# Mutating a nanobody against a Kurthia zopfii post-transcriptional regulator

The target, a post-transcriptional regulator from Kurthia zopfii (possibly one domain of it): MVNFESLFREVHSVLQMKTKDFENQGVRNITEETVWQYLLEKKWKDHDEEDLRMYKIVSDIFSLSKDQIVVYQQQGKVIDDAPIIELNADEIAALLEE

The starting nanobody, numbered sequentially along its chain: QVQLVESGGGLVQPGGSLRLSCAASGIIFSFYPVGWYRQAPGKQRELVARSFIFSPPDYADSVKGRFTISRDNDKSTVYLQMNSLKPEDTAVYYCNILKYRNGVLYPDDSWGQGTQVTVSS

Structure prediction before any mutation:
């Protein structure tokens, strides 16, 4: 059984190192949450939770490239700069059915 | 499969406080942001607060300074502390995990039963 507190502590440490590496490469406005968002959306979208083990999480963090994260940030900046936008459940469900 | 259970609602007087709980099982819950929503009679469901994994939470303007979201990953639980409650806060409150699609956060398809909050004198 995975100990979630221990898992997230180790993952956070790796994310901090990767985020710092991106900063040193010139990536602006990078945070641990940005890297985590990328993984959830692009790498782990279709994975079962039982397939996400520490070694895979760490490997996927390590494998991220500057180019992947910069393109991803550009897509996300509109949301980060906007006020909280509300969609009703029906509108959201319609978007997800596509 | 994620199962969401909201609890902690009730009837309170204006100025009162309530603490809502959002409990789920599974490692996916602990990996994803969680949003609290509310739906008043005759109105659309609206976002109230979001809890992120590695970033500070954010809030709708109408609840800033009065509501506080917190997360306990060991218990797979997210809390919404609601202070200085107003009649306008009366609604059914729902929580949900949030998933990214093209950089935008959306709630999951499945909603729980919600928990009723009623603020009246």
């Amino acid at each position: 059984m995975v100990n979630f507190e221990s898992l997230f502590r180790e993952v956070h440490s790796v994310l901090q190192m990767k985020t710092k590496d991106f900063e040193n490469q010139g990536v602006r406005n990078i945070t641990e949450e940005t890297v985590w968002q990328y993984l959830l959306e692009k790498k782990w979208k279709d994975h079962d939770e039982e397939d996400l083990r520490m070694y895979k999480i760490v490997s996927d963090i390590f494998s991220l490239s500057k180019d992947q994260i910069v393109v991803y940030q550009q897509q996300g900046k509109v949301i980060d700069d906007a006020p909280i936008i509300e969609l009703n459940a029906d509108e959201i469900a319609a978007l997800l059915e596509e | 499969q994620v199962q969401l259970v909201e609890s902690g609602g009730g009837l309170v007087q204006p100025g009162g406080s309530l603490r809502l709980s959002c409990a789920a099982s599974g490692i996916i819950f602990s990996f994803y942001p969680v949003g609290w929503y509310r739906q008043a009679p005759g109105k659309q469901r609206e976002l109230v607060a979001r809890s992120f994994i590695f970033s500070p939470p954010d809030y709708a303007d109408s609840v800033k300074g009065r509501f506080t979201i917190s997360r306990d990953n060991d218990k797979s639980t997210v809390y919404l502390q609601m202070n200085s409650l107003k009649p306008e806060d009366t609604a059914v409150y729902y929580c949900n995990i949030l998933k990214y699609r093209n950089g935008v956060l959306y709630p999951d398809d499945s909603w729980g039963q919600g928990t009723q909050v009623t603020v009246s004198s």

All structures and binding outcomes here were computed rather than measured.

## F31S, F54Y and V104A

In the starting binder, our current lead, Phe31 in CDR1 lay against the target's Leu7, Phe8, Trp36, Leu40, Leu52 and Ile57. Phe54 in CDR2 touched target His12, Leu15, Glu32, Glu33 and Trp36, and Val104 in CDR3 met Ile79. The mutant was predicted to bind far less avidly. It could not be placed reliably; stripping a ring from a hydrophobic patch was one plausible cause.

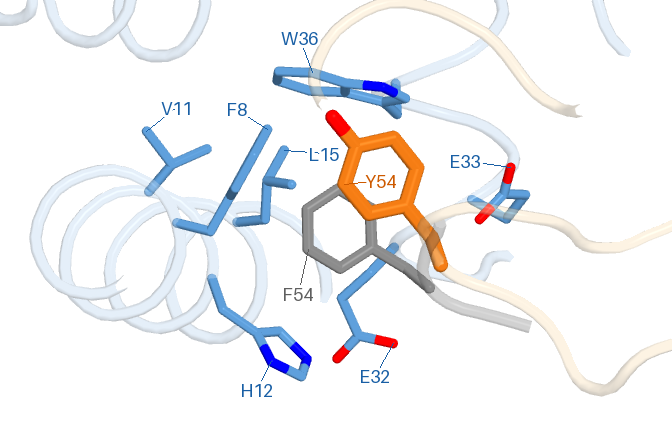
F54Y near target His12, Leu15 and Trp36, with the old side chain gray, the new orange and target residues blue. The close-ups each come from a single predicted structure, whose polar contacts are dashed; the text counts only contacts that most of the models share.

## F31S, N102V and D109G

Alongside Phe31, this changed two CDR3 residues: Asn102, whose backbone hydrogen-bonded to target Glu41, and Asp109, which grazed Leu96. I read the prediction as a loss for binding. Again no dependable pose emerged, casting suspicion on the shared Ser31 without isolating it.

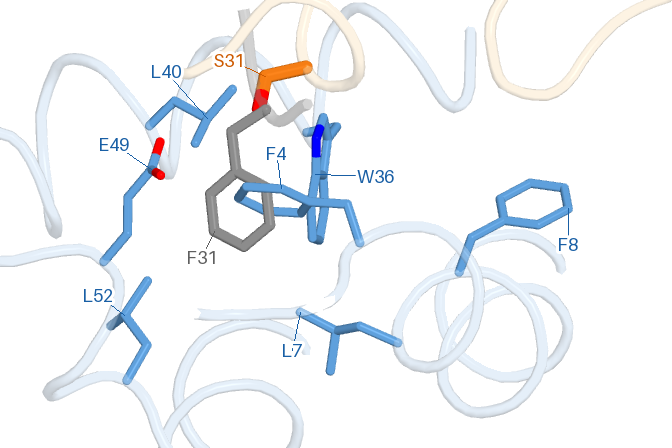
F31S near target Phe8, Trp36 and Leu52.

## I27D and F54P

Ile27 in CDR1 touched target Phe4 and Glu49, while Phe54's backbone hydrogen-bonded to Glu33. Put simply, the mutant was expected to stick far less tightly. Its position was unresolved, but aspartate might repel Glu49, and proline lacks both the aromatic ring and a backbone NH.

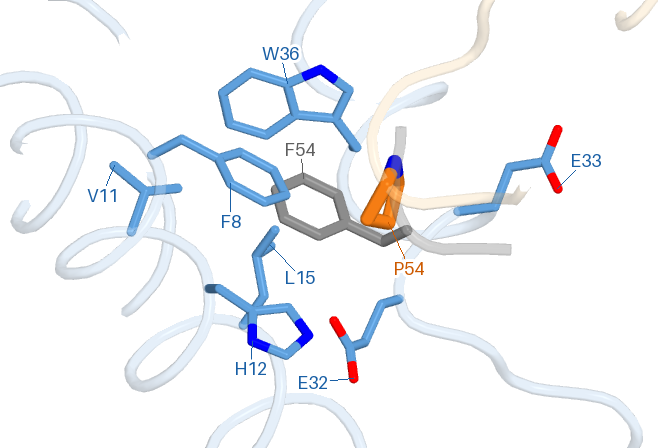
F54P near target His12, Glu33 and Trp36.

## F31Y

Phe31 occupied the hydrophobic patch around target Trp36 and made a backbone hydrogen bond to that residue. The computed interaction was about equal to the current lead's. Tyr31 kept the bond and touched Trp36, Glu49 and Leu52, so retaining a ring apparently sufficed.

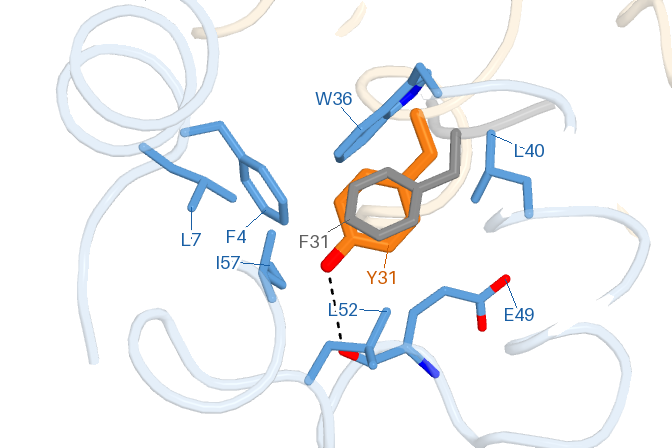
F31Y near target Trp36, Glu49 and Leu52.

## R101Q

Arg101 in CDR3 rested on target Leu96. Glutamine left predicted binding neither tighter nor looser. It only brushed Glu41, suggesting that arginine's contact had contributed little.

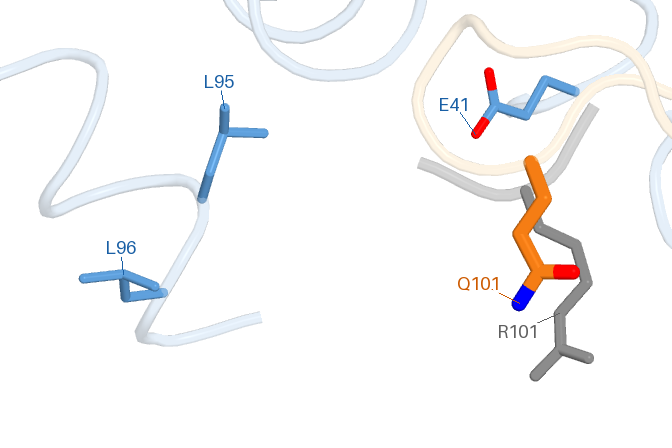
R101Q near target Glu41 and Leu96.

## R101V

Here valine replaced the same arginine beside target Leu96. This yielded a binder modelled as equivalent to the current lead. Valine also just grazed Glu41, so neither length nor charge seemed necessary.

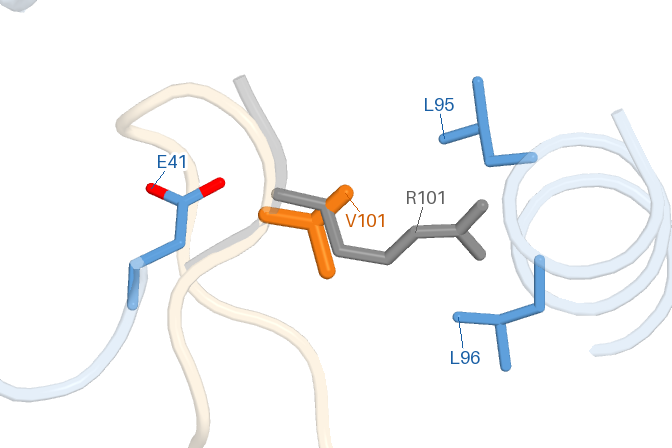
R101V near target Glu41 and Leu96.

## Y100T and G103I

In CDR3, Tyr100 hydrogen-bonded to target Gln37 and touched Glu41, which also bonded to Gly103's backbone. The mutant was predicted to bind about as avidly as the current lead. Both bonds survived a shift in pose, and Ile103 reached target Tyr72 and Gly76, perhaps offsetting contacts lost in CDR1.

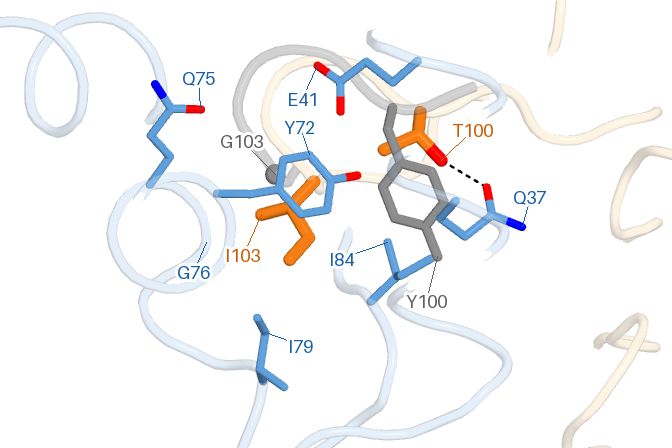
Y100T and G103I near target Gln37, Glu41 and Tyr72.

## S30N and Y100R

Ser30 in CDR1 touched target Phe8, and Tyr100 lay across Gln37 and Glu41. To my eye, the pair was a predicted gain, and it became the current lead. Asn30 met target Phe4, while Arg100 touched Gln37, Glu41 and Tyr72 and formed a salt bridge with Asp80. Positive charge plausibly suited this acidic surface, though neither mutation was tested alone.

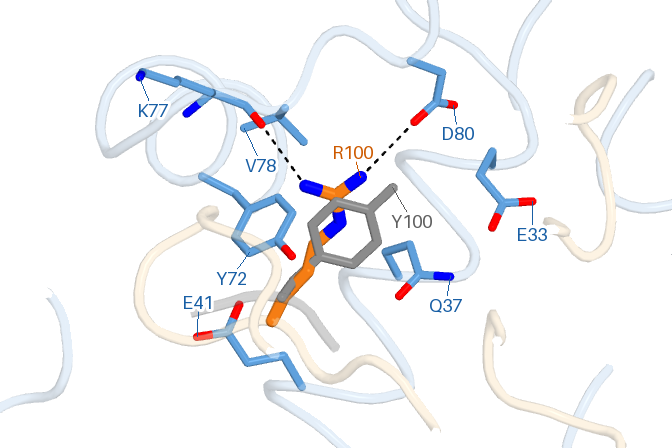
Y100R near target Gln37, Tyr72 and Asp80.

## F31Y, V34T and V104R

Phe31 now contacted target Phe4, Leu7, Phe8, Trp36 and Leu52; Val34 in CDR1 and Val104 had no steady partners. In short, the mutant was expected to stick more tightly, and it became the current lead. Tyr31 preserved the ring's contacts, Thr34 still had none, and Arg104 reached target Ile79. F31Y alone had been neutral earlier, so the other two may have mattered.

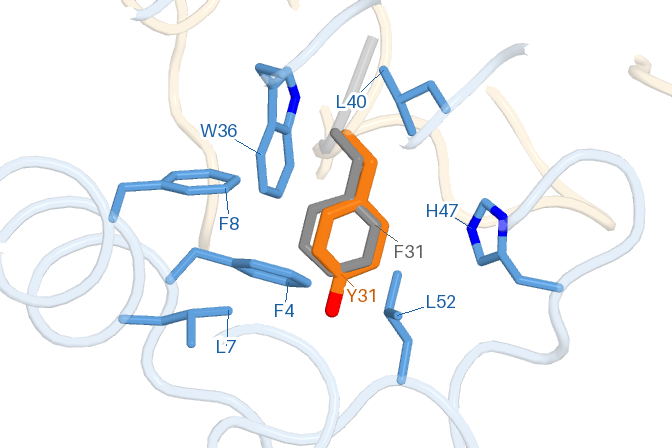
F31Y near target Phe4, Trp36 and Leu52.

## L105E

Leu105 in CDR3 only skimmed target Gln37 and Ile79. The computed interaction improved, making this mutant the current lead. Glu105 itself had no steady contact, so the benefit was probably indirect. The pose shifted, the backbones of Ile28 and Gly103 gained hydrogen bonds to target Glu49 and Glu41 respectively, and the binder's Glu46 no longer sat near the like-charged target Glu86.

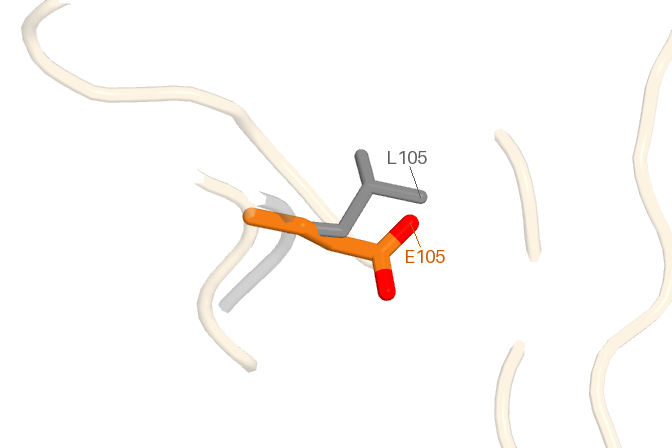
L105E, with the old binder laid onto the new pose and no target residue close enough to draw.

## F54N and R100N

Phe54 nestled among target Phe8, Val11, His12, Leu15, Glu32 and Trp36, while Arg100 rested on Gln37 and Tyr72. The two asparagines made a far looser binder in the prediction. No trustworthy complex emerged; short polar side chains presumably could not replace that packing.

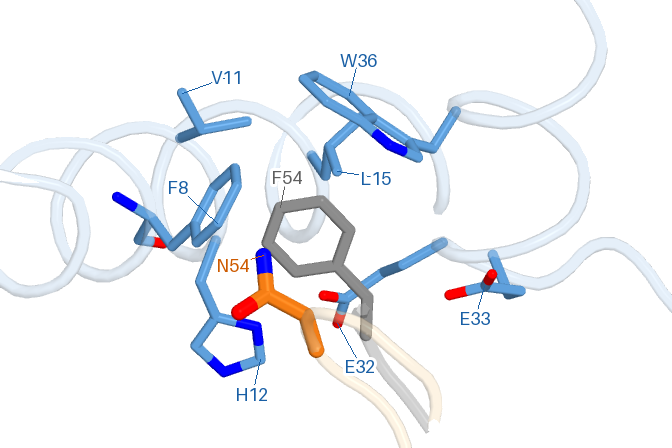
F54N near target Phe8, Leu15 and Trp36.

## N30W, G103K and R104F

Asn30 touched target Phe4, Gly103 bonded to Glu41, and Arg104 grazed Gly76 and Ile79. Together these mutations yielded much weaker modelled binding. Trp30 added target Trp36, Lys103 met Gln75 and Gly76, and Phe104 found Ile85, Leu87 and Leu95. However, the pose moved, the Glu41 bond at 103 vanished, and Ile27 and Tyr31 left target Phe4. The added bulk seemed to displace more useful contacts.

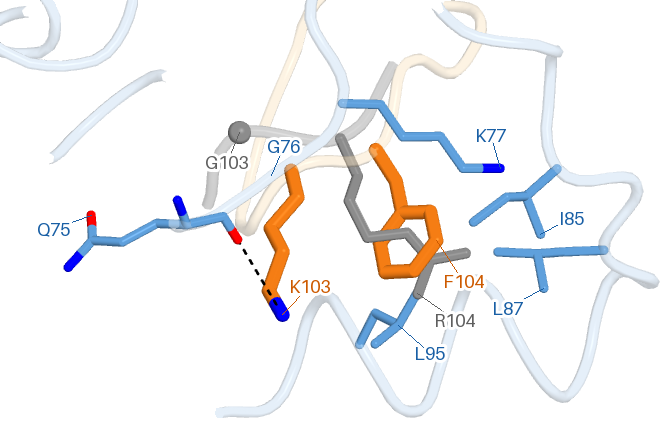
R104F and G103K near target Gln75, Ile85 and Leu95.

## N30F, F52I and N102D

Asn30 sat on target Phe4 and CDR2's Phe52 on Glu33, while Asn102 bonded to Glu41 and touched Gln75 and Leu96. The mutant was predicted to bind far less avidly. Phe30 and Ile52 kept their partners, but Asp102, though still bonded, put negative charge beside Glu41. Repulsion may have contributed, as may the shifted pose, which cost Ile28 its bond to target Glu49.

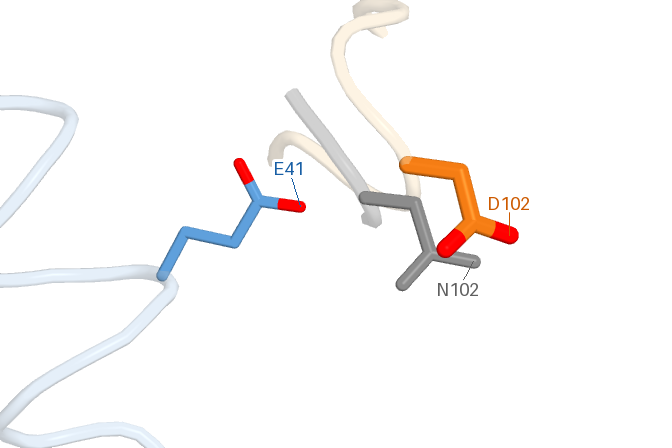
N102D beside target Glu41.

## F52H and F54Y

Phe52 leaned on target Glu33, and Phe54 filled the site around Val11 and Leu15. I took the prediction as a large loss. Without a credible pose, I could only suspect that tyrosine's hydroxyl fitted that site poorly, or that histidine disturbed the loop.

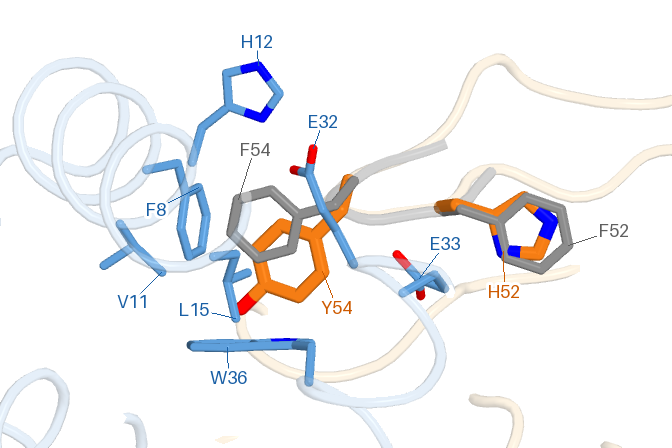
F54Y and F52H near target Leu15, Glu33 and Trp36.

## I53M

Ile53 in CDR2 touched target Phe8 and Trp36, with a backbone bond to Glu33. Simply put, the mutant was expected to stick less tightly. Met53 kept all these contacts, so they did not explain the drop, although Ile28 lost its bond to target Glu49. Isoleucine's branching may have steadied the loop.

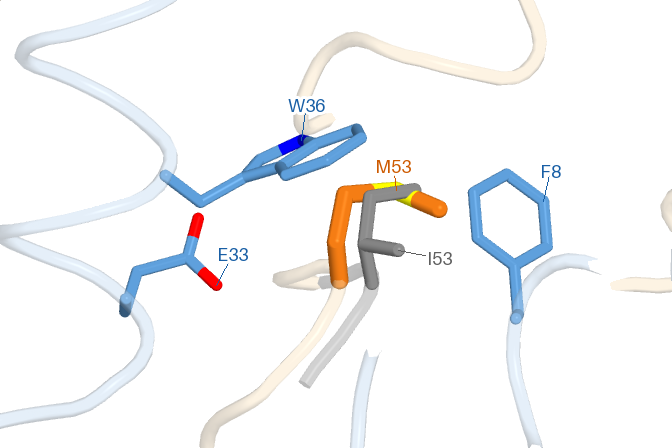
I53M near target Phe8, Glu33 and Trp36.

## Y31K, Y32I and S55N

In CDR1, Tyr31 contacted target Phe4, Trp36 and Leu52, and Tyr32 covered Leu40; CDR2's Ser55 skimmed Glu33. The computed interaction was far worse than the current lead's. The mutant found no convincing pose, and lysine in the hydrophobic patch was my main suspect.

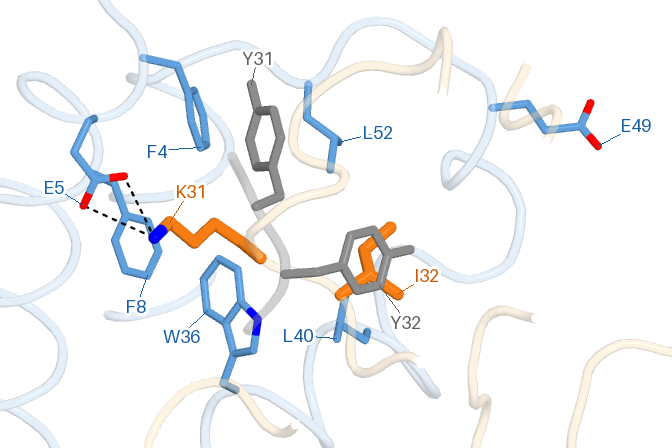
Y31K and Y32I near target Trp36, Leu40 and Leu52.

## S55E

Ser55 made only glancing contact with target Glu33. Glutamate left predicted binding essentially unchanged, and the current lead stood. Glu55 lay against Glu33 despite their like charges, perhaps because both could stay solvated.

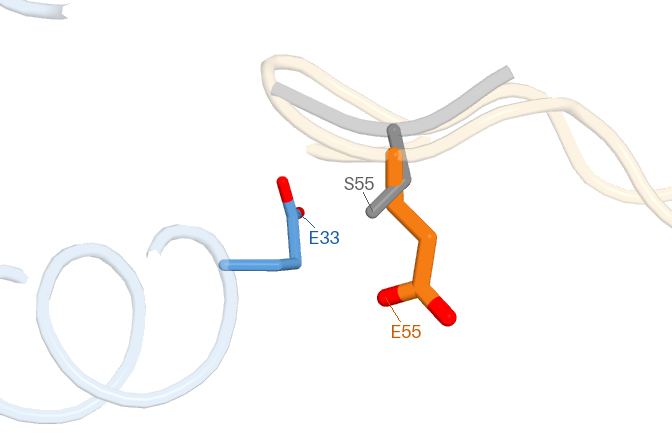
S55E beside target Glu33.

## What this target wants from a binder

The best design carried S30N, F31Y, V34T, Y100R, V104R and L105E. Its interface was modelled confidently, and its predicted binding far exceeded the starting nanobody's.

Its sequence: QVQLVESGGGLVQPGGSLRLSCAASGIIFNYYPTGWYRQAPGKQRELVARSFIFSPPDYADSVKGRFTISRDNDKSTVYLQMNSLKPEDTAVYYCNILKRRNGREYPDDSWGQGTQVTVSS

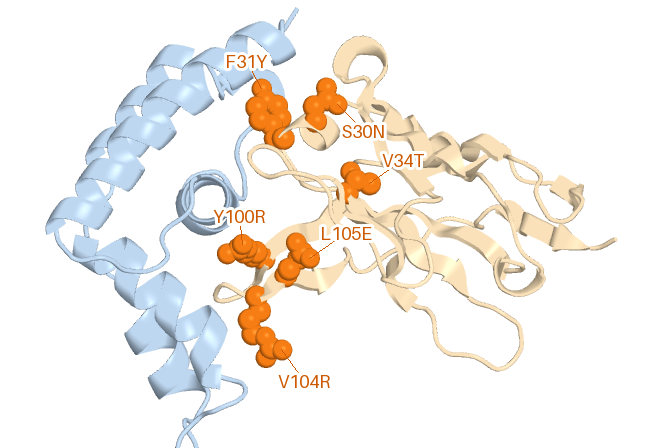
The final complex, with the target pale blue, the binder pale orange and side chains that differ from the start as orange spheres.

The predictions favored two aromatic anchors on the binder: phenylalanine or tyrosine at 31, against target Phe4, Trp36 and Leu52, and phenylalanine at 54, among Phe8, Val11, His12, Leu15 and Trp36. Every mutant that removed the ring at 31 or replaced Phe54 fared worse, although each carried other mutations too. Isoleucine was preferred to methionine at 53.

Around these anchors, the favored design made backbone hydrogen bonds from binder positions 27 and 28 to target Glu49, from 31 to Trp36, from 53 and 54 to Glu33, and from 102 and 103 to Glu41. Arginine at 100 packed against target Gln37 and Tyr72, though its salt bridge did not persist. Glutamate at 105 seemed to help indirectly, while 55 and 101 tolerated the substitutions tried singly.

With less certainty, since these changes came in combinations, the predictions argued against aspartate at 27 or 102, beside target glutamates, and against bulky aromatics at 30 or 104.